Mutating a minibinder against an archaeal phosphoesterase

The target is a phosphoesterase from a Candidatus Helarchaeota archaeon.

Target sequence: MILLVIGDFHIPDREKEIPFEIMQKIQNSKFDLILCTGDLTDPEIFNRLQSIAPVKNVIGNMDYYFGSREFPRSILVELDKYRIGLIHGTGIRPRGSPEQLAKIAYKMRVDILISGHTHAQSVRLHNHILLLNPGSATGSWGGGPSTGIPSFQILSEINNKLKISSTFLKSGRLSSQINIFNLETRELE

Starting binder sequence: SIEEKTEEKIKQYEQLIKEYKRIFKNMAKKGFSKEEILEIAKDAVDDFKELLEEIKELVKKLQ

Computed backbone of the complex, before any changes:
């Protein structure tokens, strides 16, 4: 099982296009599923992702412009050994609060919660719940913690471990940071 | 430069206004409840507050 985690495109409102390096990387990769955190903001972005793999997309706060009722606010992805929650992160105060995200994850009964909204890529463990944020695929400007660095994440399951590859584009080059989440112990290694 | 960063943030503020105007018009057209619209409006207020604080910090550096 190989999952692409991506979102916060803001095309065309804030950014013109998905960076070439990122689009080339994801087009040349095989994914079983794409988990999109929303804020497209062009519905054609959804179609472009679907040409790569099946997509589960949640509504972002900026997507209400074109079709707020076509995408759910949250999605539960049930896998054989773990459960993933997918949300955008709208309404969380402070923005991106790990404590507030963990409360949502607990209510959803998930091992992993994926959120966006902050435009800041992260991997965090909070009370045995893995909190993931792919950041902004375009490096779009955002509120407080935003980085301006285009990014996405790839999740791959190997035995009882989940490998999280946090990929980002800096100075025209893709780089990755690797984390390992133990699905039995719920710890980062 | 500080001047360039300040101008960029002001443009971001203006763009955010345009984005939320479209969002609220769309929500009204599609019959969203007042409660749903208020929830998005609270998020909008927070976004504007964050940008304003960033602008204030940049203006301090101009002085």

All structures here are computed models of binder and target, and all outcomes are predictions rather than measurements.

Trial 1 makes R22K and M27P in helix 1 of the starting binder, the initial template, and is predicted to destabilize the complex greatly. K22 hydrogen bonds to target Y65 but lacks arginine's salt bridge to target D13, while P27 loses methionine's packing against target Y64. Proline cannot donate a backbone hydrogen bond, so it may also distort the helix.

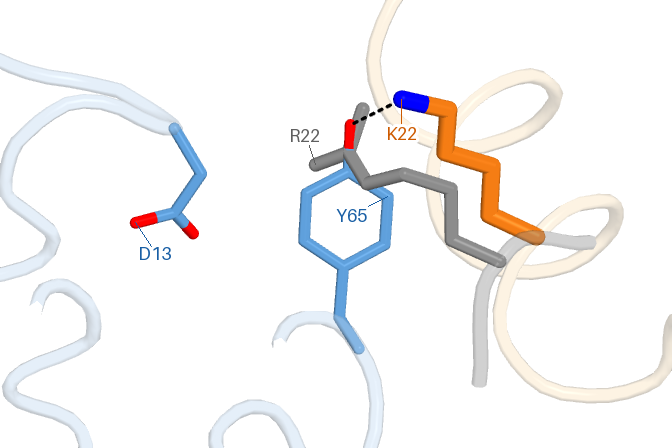
R22K near target D13 and Y65, with the old side chain gray, the new one orange and target residues blue. These views use one predicted model apiece and draw its polar contacts as dashes; the text follows the consensus of the predictions, so the two can differ.

Trial 2, Q12V with R22L in helix 1, is expected to hurt. Valine rests against target W141 as glutamine does, and leucine keeps contact with target Y65 but cannot pair with target D13. Both replacements of R22 lose that salt bridge, suggesting that it matters.

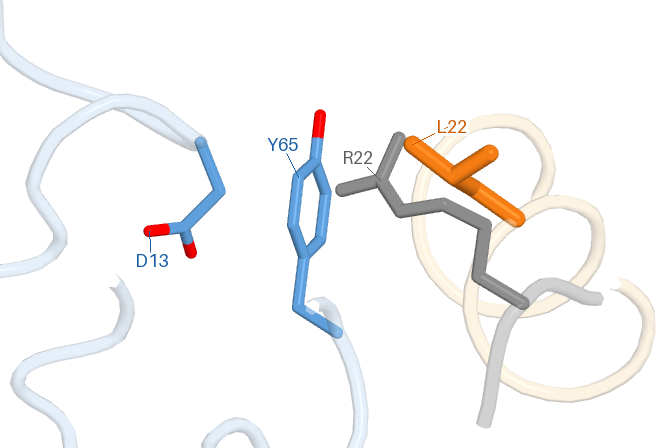
R22L beside target D13 and Y65.

In trial 3, Q12S and L16M are predicted to diminish binding. These positions lie one turn apart, and both touch target W141 in the template. S12 still does, but M16 shifts to target M62, possibly leaving the tryptophan less well covered.

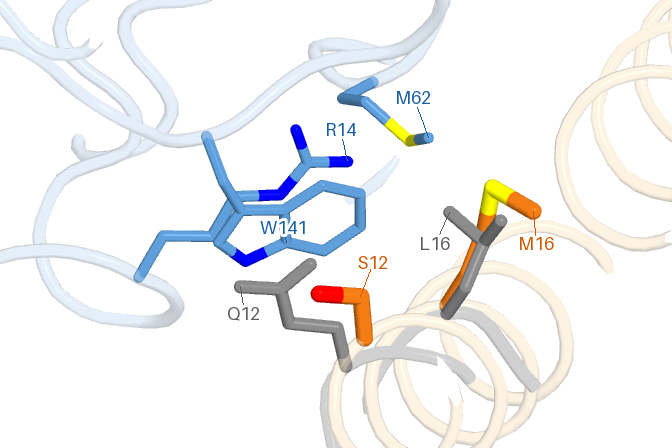
L16M and Q12S with target R14, M62 and W141.

Trial 4 combines I23H in helix 1 with E54A in helix 2, and a weaker binder is expected. Histidine keeps isoleucine's contact with target M62, reaches target Y64 and Y65, and hydrogen bonds to the backbone of target N61. However, binder Y20 loses its bond to N61, and A54 gives up a glancing contact with target G143 and G144. A polar ring may suit the greasy methionine less well than isoleucine does.

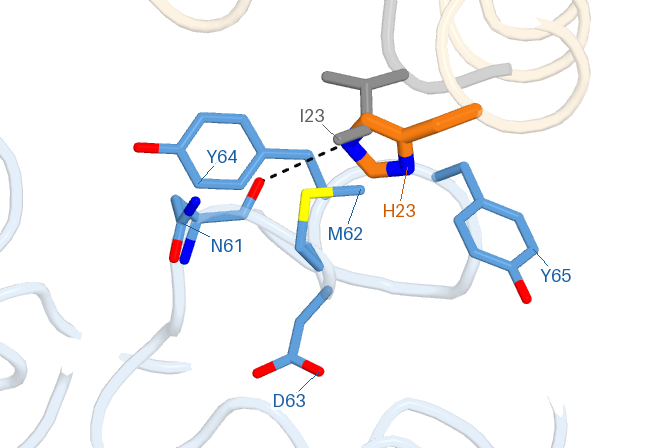
I23H among target N61, M62, Y64 and Y65.

Trial 5 places Q12Y and N26L in helix 1 and is predicted to be damaging. Y12 extends beyond target W141 to G142 and G143, hydrogen bonding to the G142 backbone, while L26 stays on target Y65. Elsewhere, binder L16, Y20 and F32 lose their respective interactions with target W141, N61 and Y64. The local gain seems to come at the expense of the wider fit.

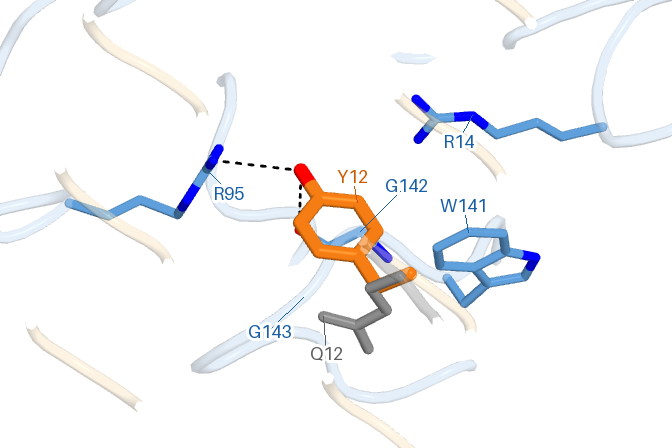
Q12Y near target W141, G142 and G143, with the old binder laid onto the new pose.

E39I and E54D, the helix 2 mutations of trial 6, are predicted to be tolerated, with no real change, so the template stays. I39 loses the salt bridge to target R73 and only grazes the surface, while D54 remains marginal beside target G143 and G144. New contacts from binder D43 and D47 to target N61 may compensate.

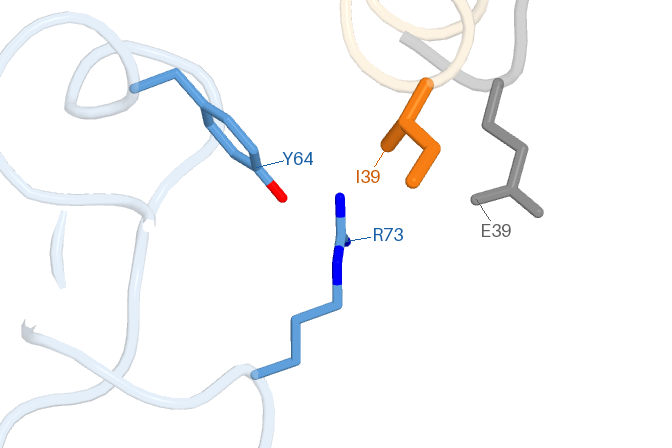
E39I beside target Y64 and R73.

Trial 7 introduces D43N and D47W in helix 2 and is expected to hurt severely. In the template, D43 hydrogen bonds to target N61 and pairs with target R93, and D47 pairs with target R95. The variant cannot be placed reliably, so its contacts are unknown. Removing both charges while adding a bulky ring beside these arginines is a plausible cause.

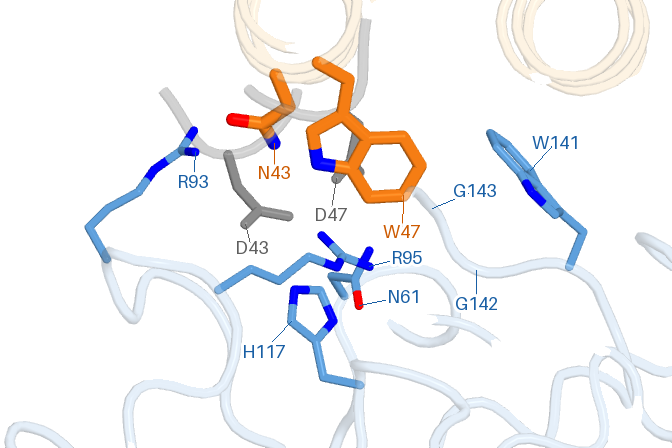
D47W and D43N with target N61, R93 and R95.

Trial 8 makes D43I and K49E in helix 2, which are predicted to boost binding. I43 trades aspartate's hydrogen bond and salt bridge for packing against target N61 and T90. E49 forms a salt bridge with target R93, where lysine has no lasting contact, and binder D47 gains a hydrogen bond to target N61. The polar duties of D43 thus appear to pass to other residues while nonpolar contact grows. This variant becomes the template.

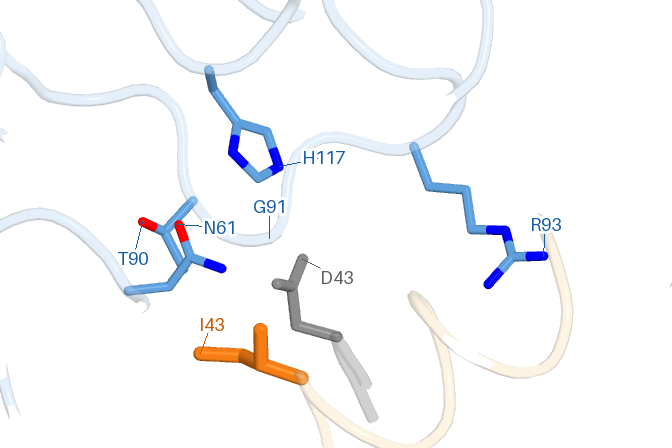
D43I among target N61, T90 and R93.

In trial 9, N26R in helix 1 and L51W in helix 2 are predicted to stabilize the complex. R26 still lies against target Y65, though without asparagine's hydrogen bonds to the target backbone. Where leucine only brushes target W141, tryptophan covers W141, G142 and G143. Glycines leave their backbone accessible, which probably suits a broad, flat ring, although the pairing prevents crediting W51 alone. Both mutations join the template.

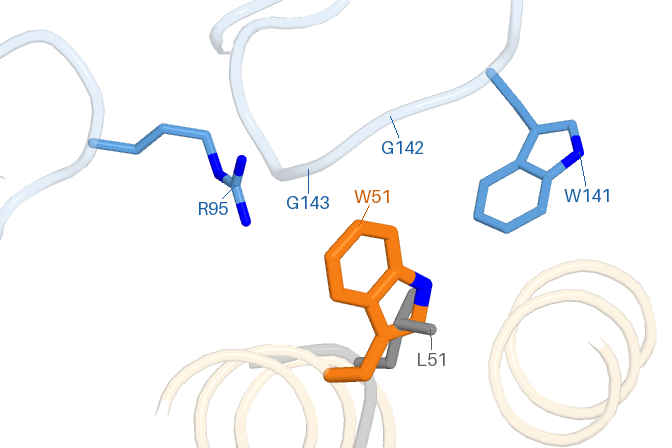
L51W beside target W141, G142 and G143.

Trial 10, E8R in helix 1 with I40A in helix 2, is expected to help. Position 8 has no stable target contact in either form, and alanine touches target Y64 as isoleucine does. Binder I43 gains contact with target N61, and binder D46 and E50 add interactions with target R93. The smaller side chain may let helix 2 settle better, though the charge reversal could also contribute. Both are carried forward.

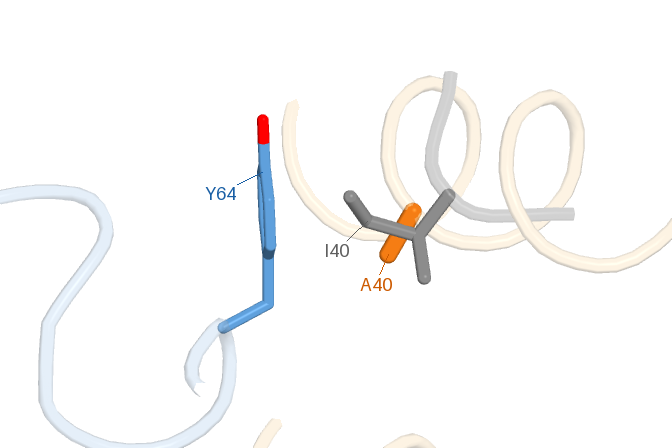
I40A next to target Y64.

With L16R and R26K in helix 1, trial 11 is expected to yield a weaker binder. K26 preserves the contact with target Y65. R16 presses against target W141, which leucine only skims, but brings its positive charge close to target R14 and R95. Repulsion is a likely cost, and binder I43 also loses its packing against target T90.

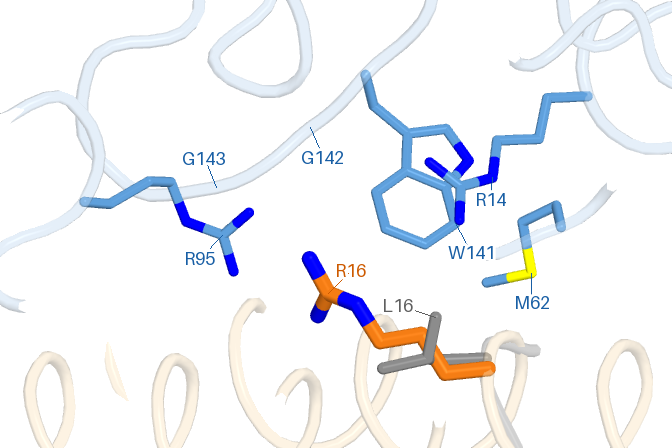
L16R among target R14, R95 and W141.

Trial 12 makes F32Q in the connecting loop and E50Q in helix 2, and predicted binding is essentially unchanged. Q32 keeps contact with target Y65 and exchanges packing against target R69 for a bond to the backbone of target Y64. Q50 loses the salt bridge to target R95 and bonds to the backbone of target I92. Binder E54 picks up R95, perhaps cushioning the loss. Neither mutation is kept.

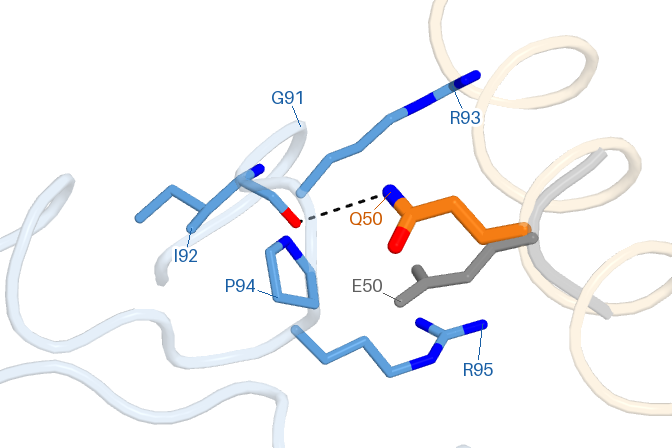
E50Q near target I92, R93 and R95.

F32L in the loop and D47E in helix 2 are predicted to be tolerated without benefit in trial 13, leaving the template as it is. L32 stays on target Y65 and touches target G67 in place of R69. E47 retains both the hydrogen bond to target N61 and the salt bridge to target R95, suggesting that the acidic group matters more than side-chain length.

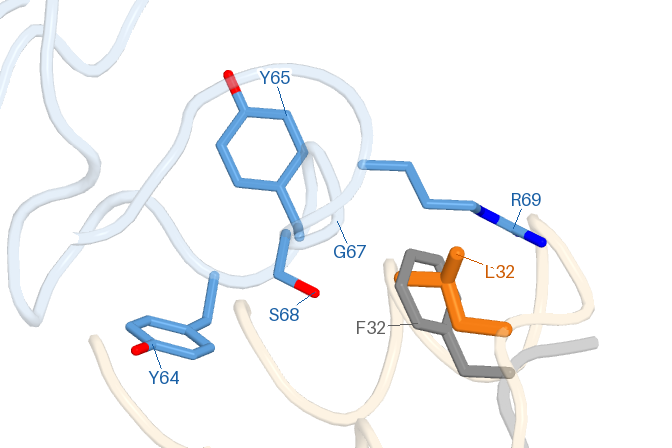
F32L with target Y65, G67 and R69.

Trial 14 pairs Y20V in helix 1 with W51S in helix 2 and is predicted to diminish binding sharply. Neither smaller residue holds a target contact. Gone are tyrosine's hydrogen bond to target N61, its packing against target M62, and tryptophan's cover over target W141 to G143. Binder D47 and E49 also lose their salt bridges, so one or both rings may brace the wider interface.

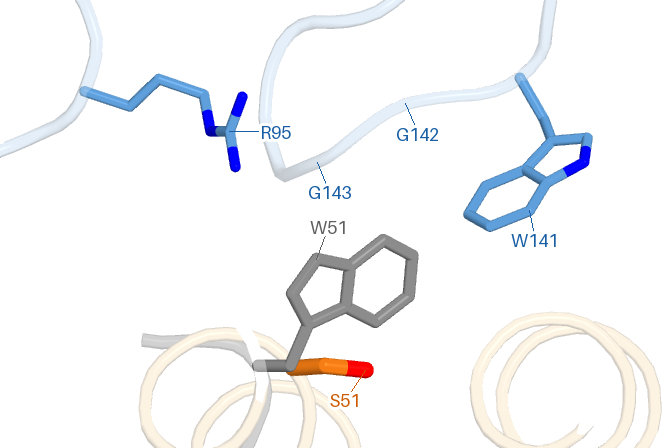
W51S near target W141, G142 and G143.

In trial 15, L16A in helix 1 and S33Y in the loop are predicted to be highly damaging. L16 only lightly touches target R14, M62 and W141, and S33 scarcely reaches target R69. The variant has no dependable modeled arrangement, and these faint contacts do not explain so large an effect.

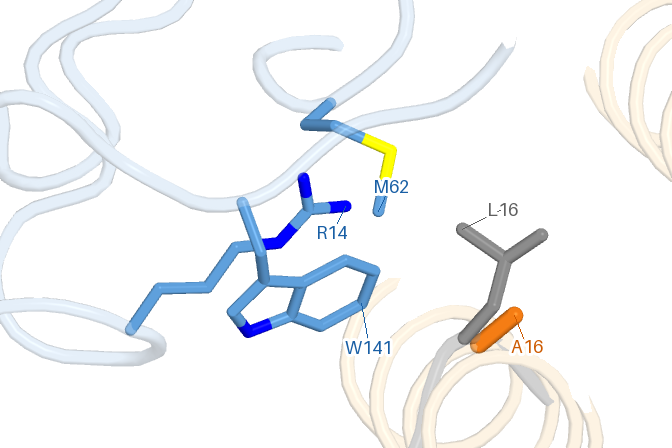
L16A near target R14, M62 and W141, with the variant laid onto the template's pose.

Trial 16 puts I23W and M27W on successive turns of helix 1, and a far weaker binder is expected. In the template, I23 rests on target M62 and M27 on target Y64 and Y65. The variant's placement is too uncertain to read, but two tryptophans may simply overcrowd this patch.

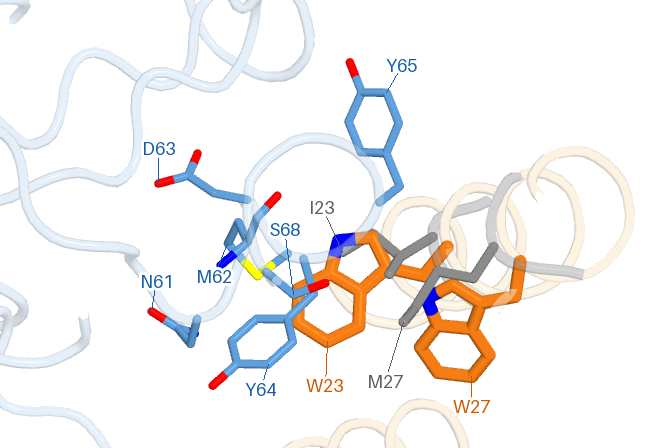
I23W and M27W near target M62, Y64 and Y65, with the variant laid onto the template's pose.

Trial 17, E39M with E54A in helix 2, is predicted to destabilize the complex. M39 touches target Y64 and R73 but cannot form glutamate's salt bridge to R73. A54 loses both packing against target G143 and a hydrogen bond to the backbone of target G144. Because losing the R73 bridge is tolerated in trial 6, and both variants carrying E54A fare worse, suspicion falls on position 54, though no trial isolates it.

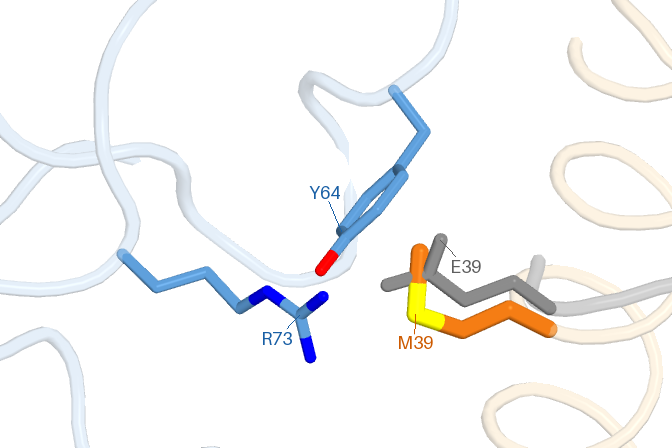
E39M beside target Y64 and R73.

The best design overall is the template from trial 10, carrying E8R, N26R, I40A, D43I, K49E and L51W. It is expected to be a much stronger binder than the start, and its interface is modeled with confidence.

Final binder sequence: SIEEKTERKIKQYEQLIKEYKRIFKRMAKKGFSKEEILEAAKIAVDDFEEWLEEIKELVKKLQ

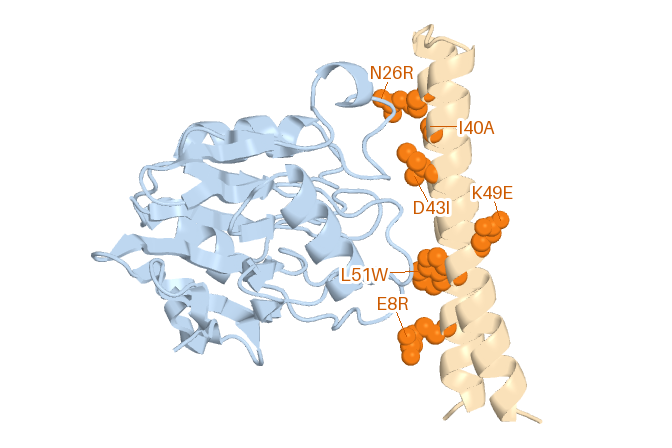
The whole final complex, with the target pale blue, the binder pale orange and side chains that differ from the start as orange spheres.

Against this target, the predictions favor an acidic helix 2 combined with well-fitted nonpolar packing, although paired mutations leave each position's role an inference. Binder D46 and E49 meet target R93, while D47 and E50 meet target R95, with glutamate also acceptable at 47. Binder I43 packs against target N61, Y64 and T90, beside a small alanine at 40. The target's W141 and adjoining glycines favor a large aromatic at binder position 51, with an acidic residue at 54.

On helix 1, the predictions favor Y20 against target N61 and M62, R22 paired with target D13, and moderately sized hydrophobic residues at 23 and 27 against target M62, Y64 and Y65. Leucine is best retained at 16, whereas loop position 32 is more forgiving. They disfavor proline within the helix, paired tryptophans at 23 and 27, positive charge at 16 near the target's arginines, shrinking the aromatics at 20 and 51 together, and removing the acids at 43 and 47 at once.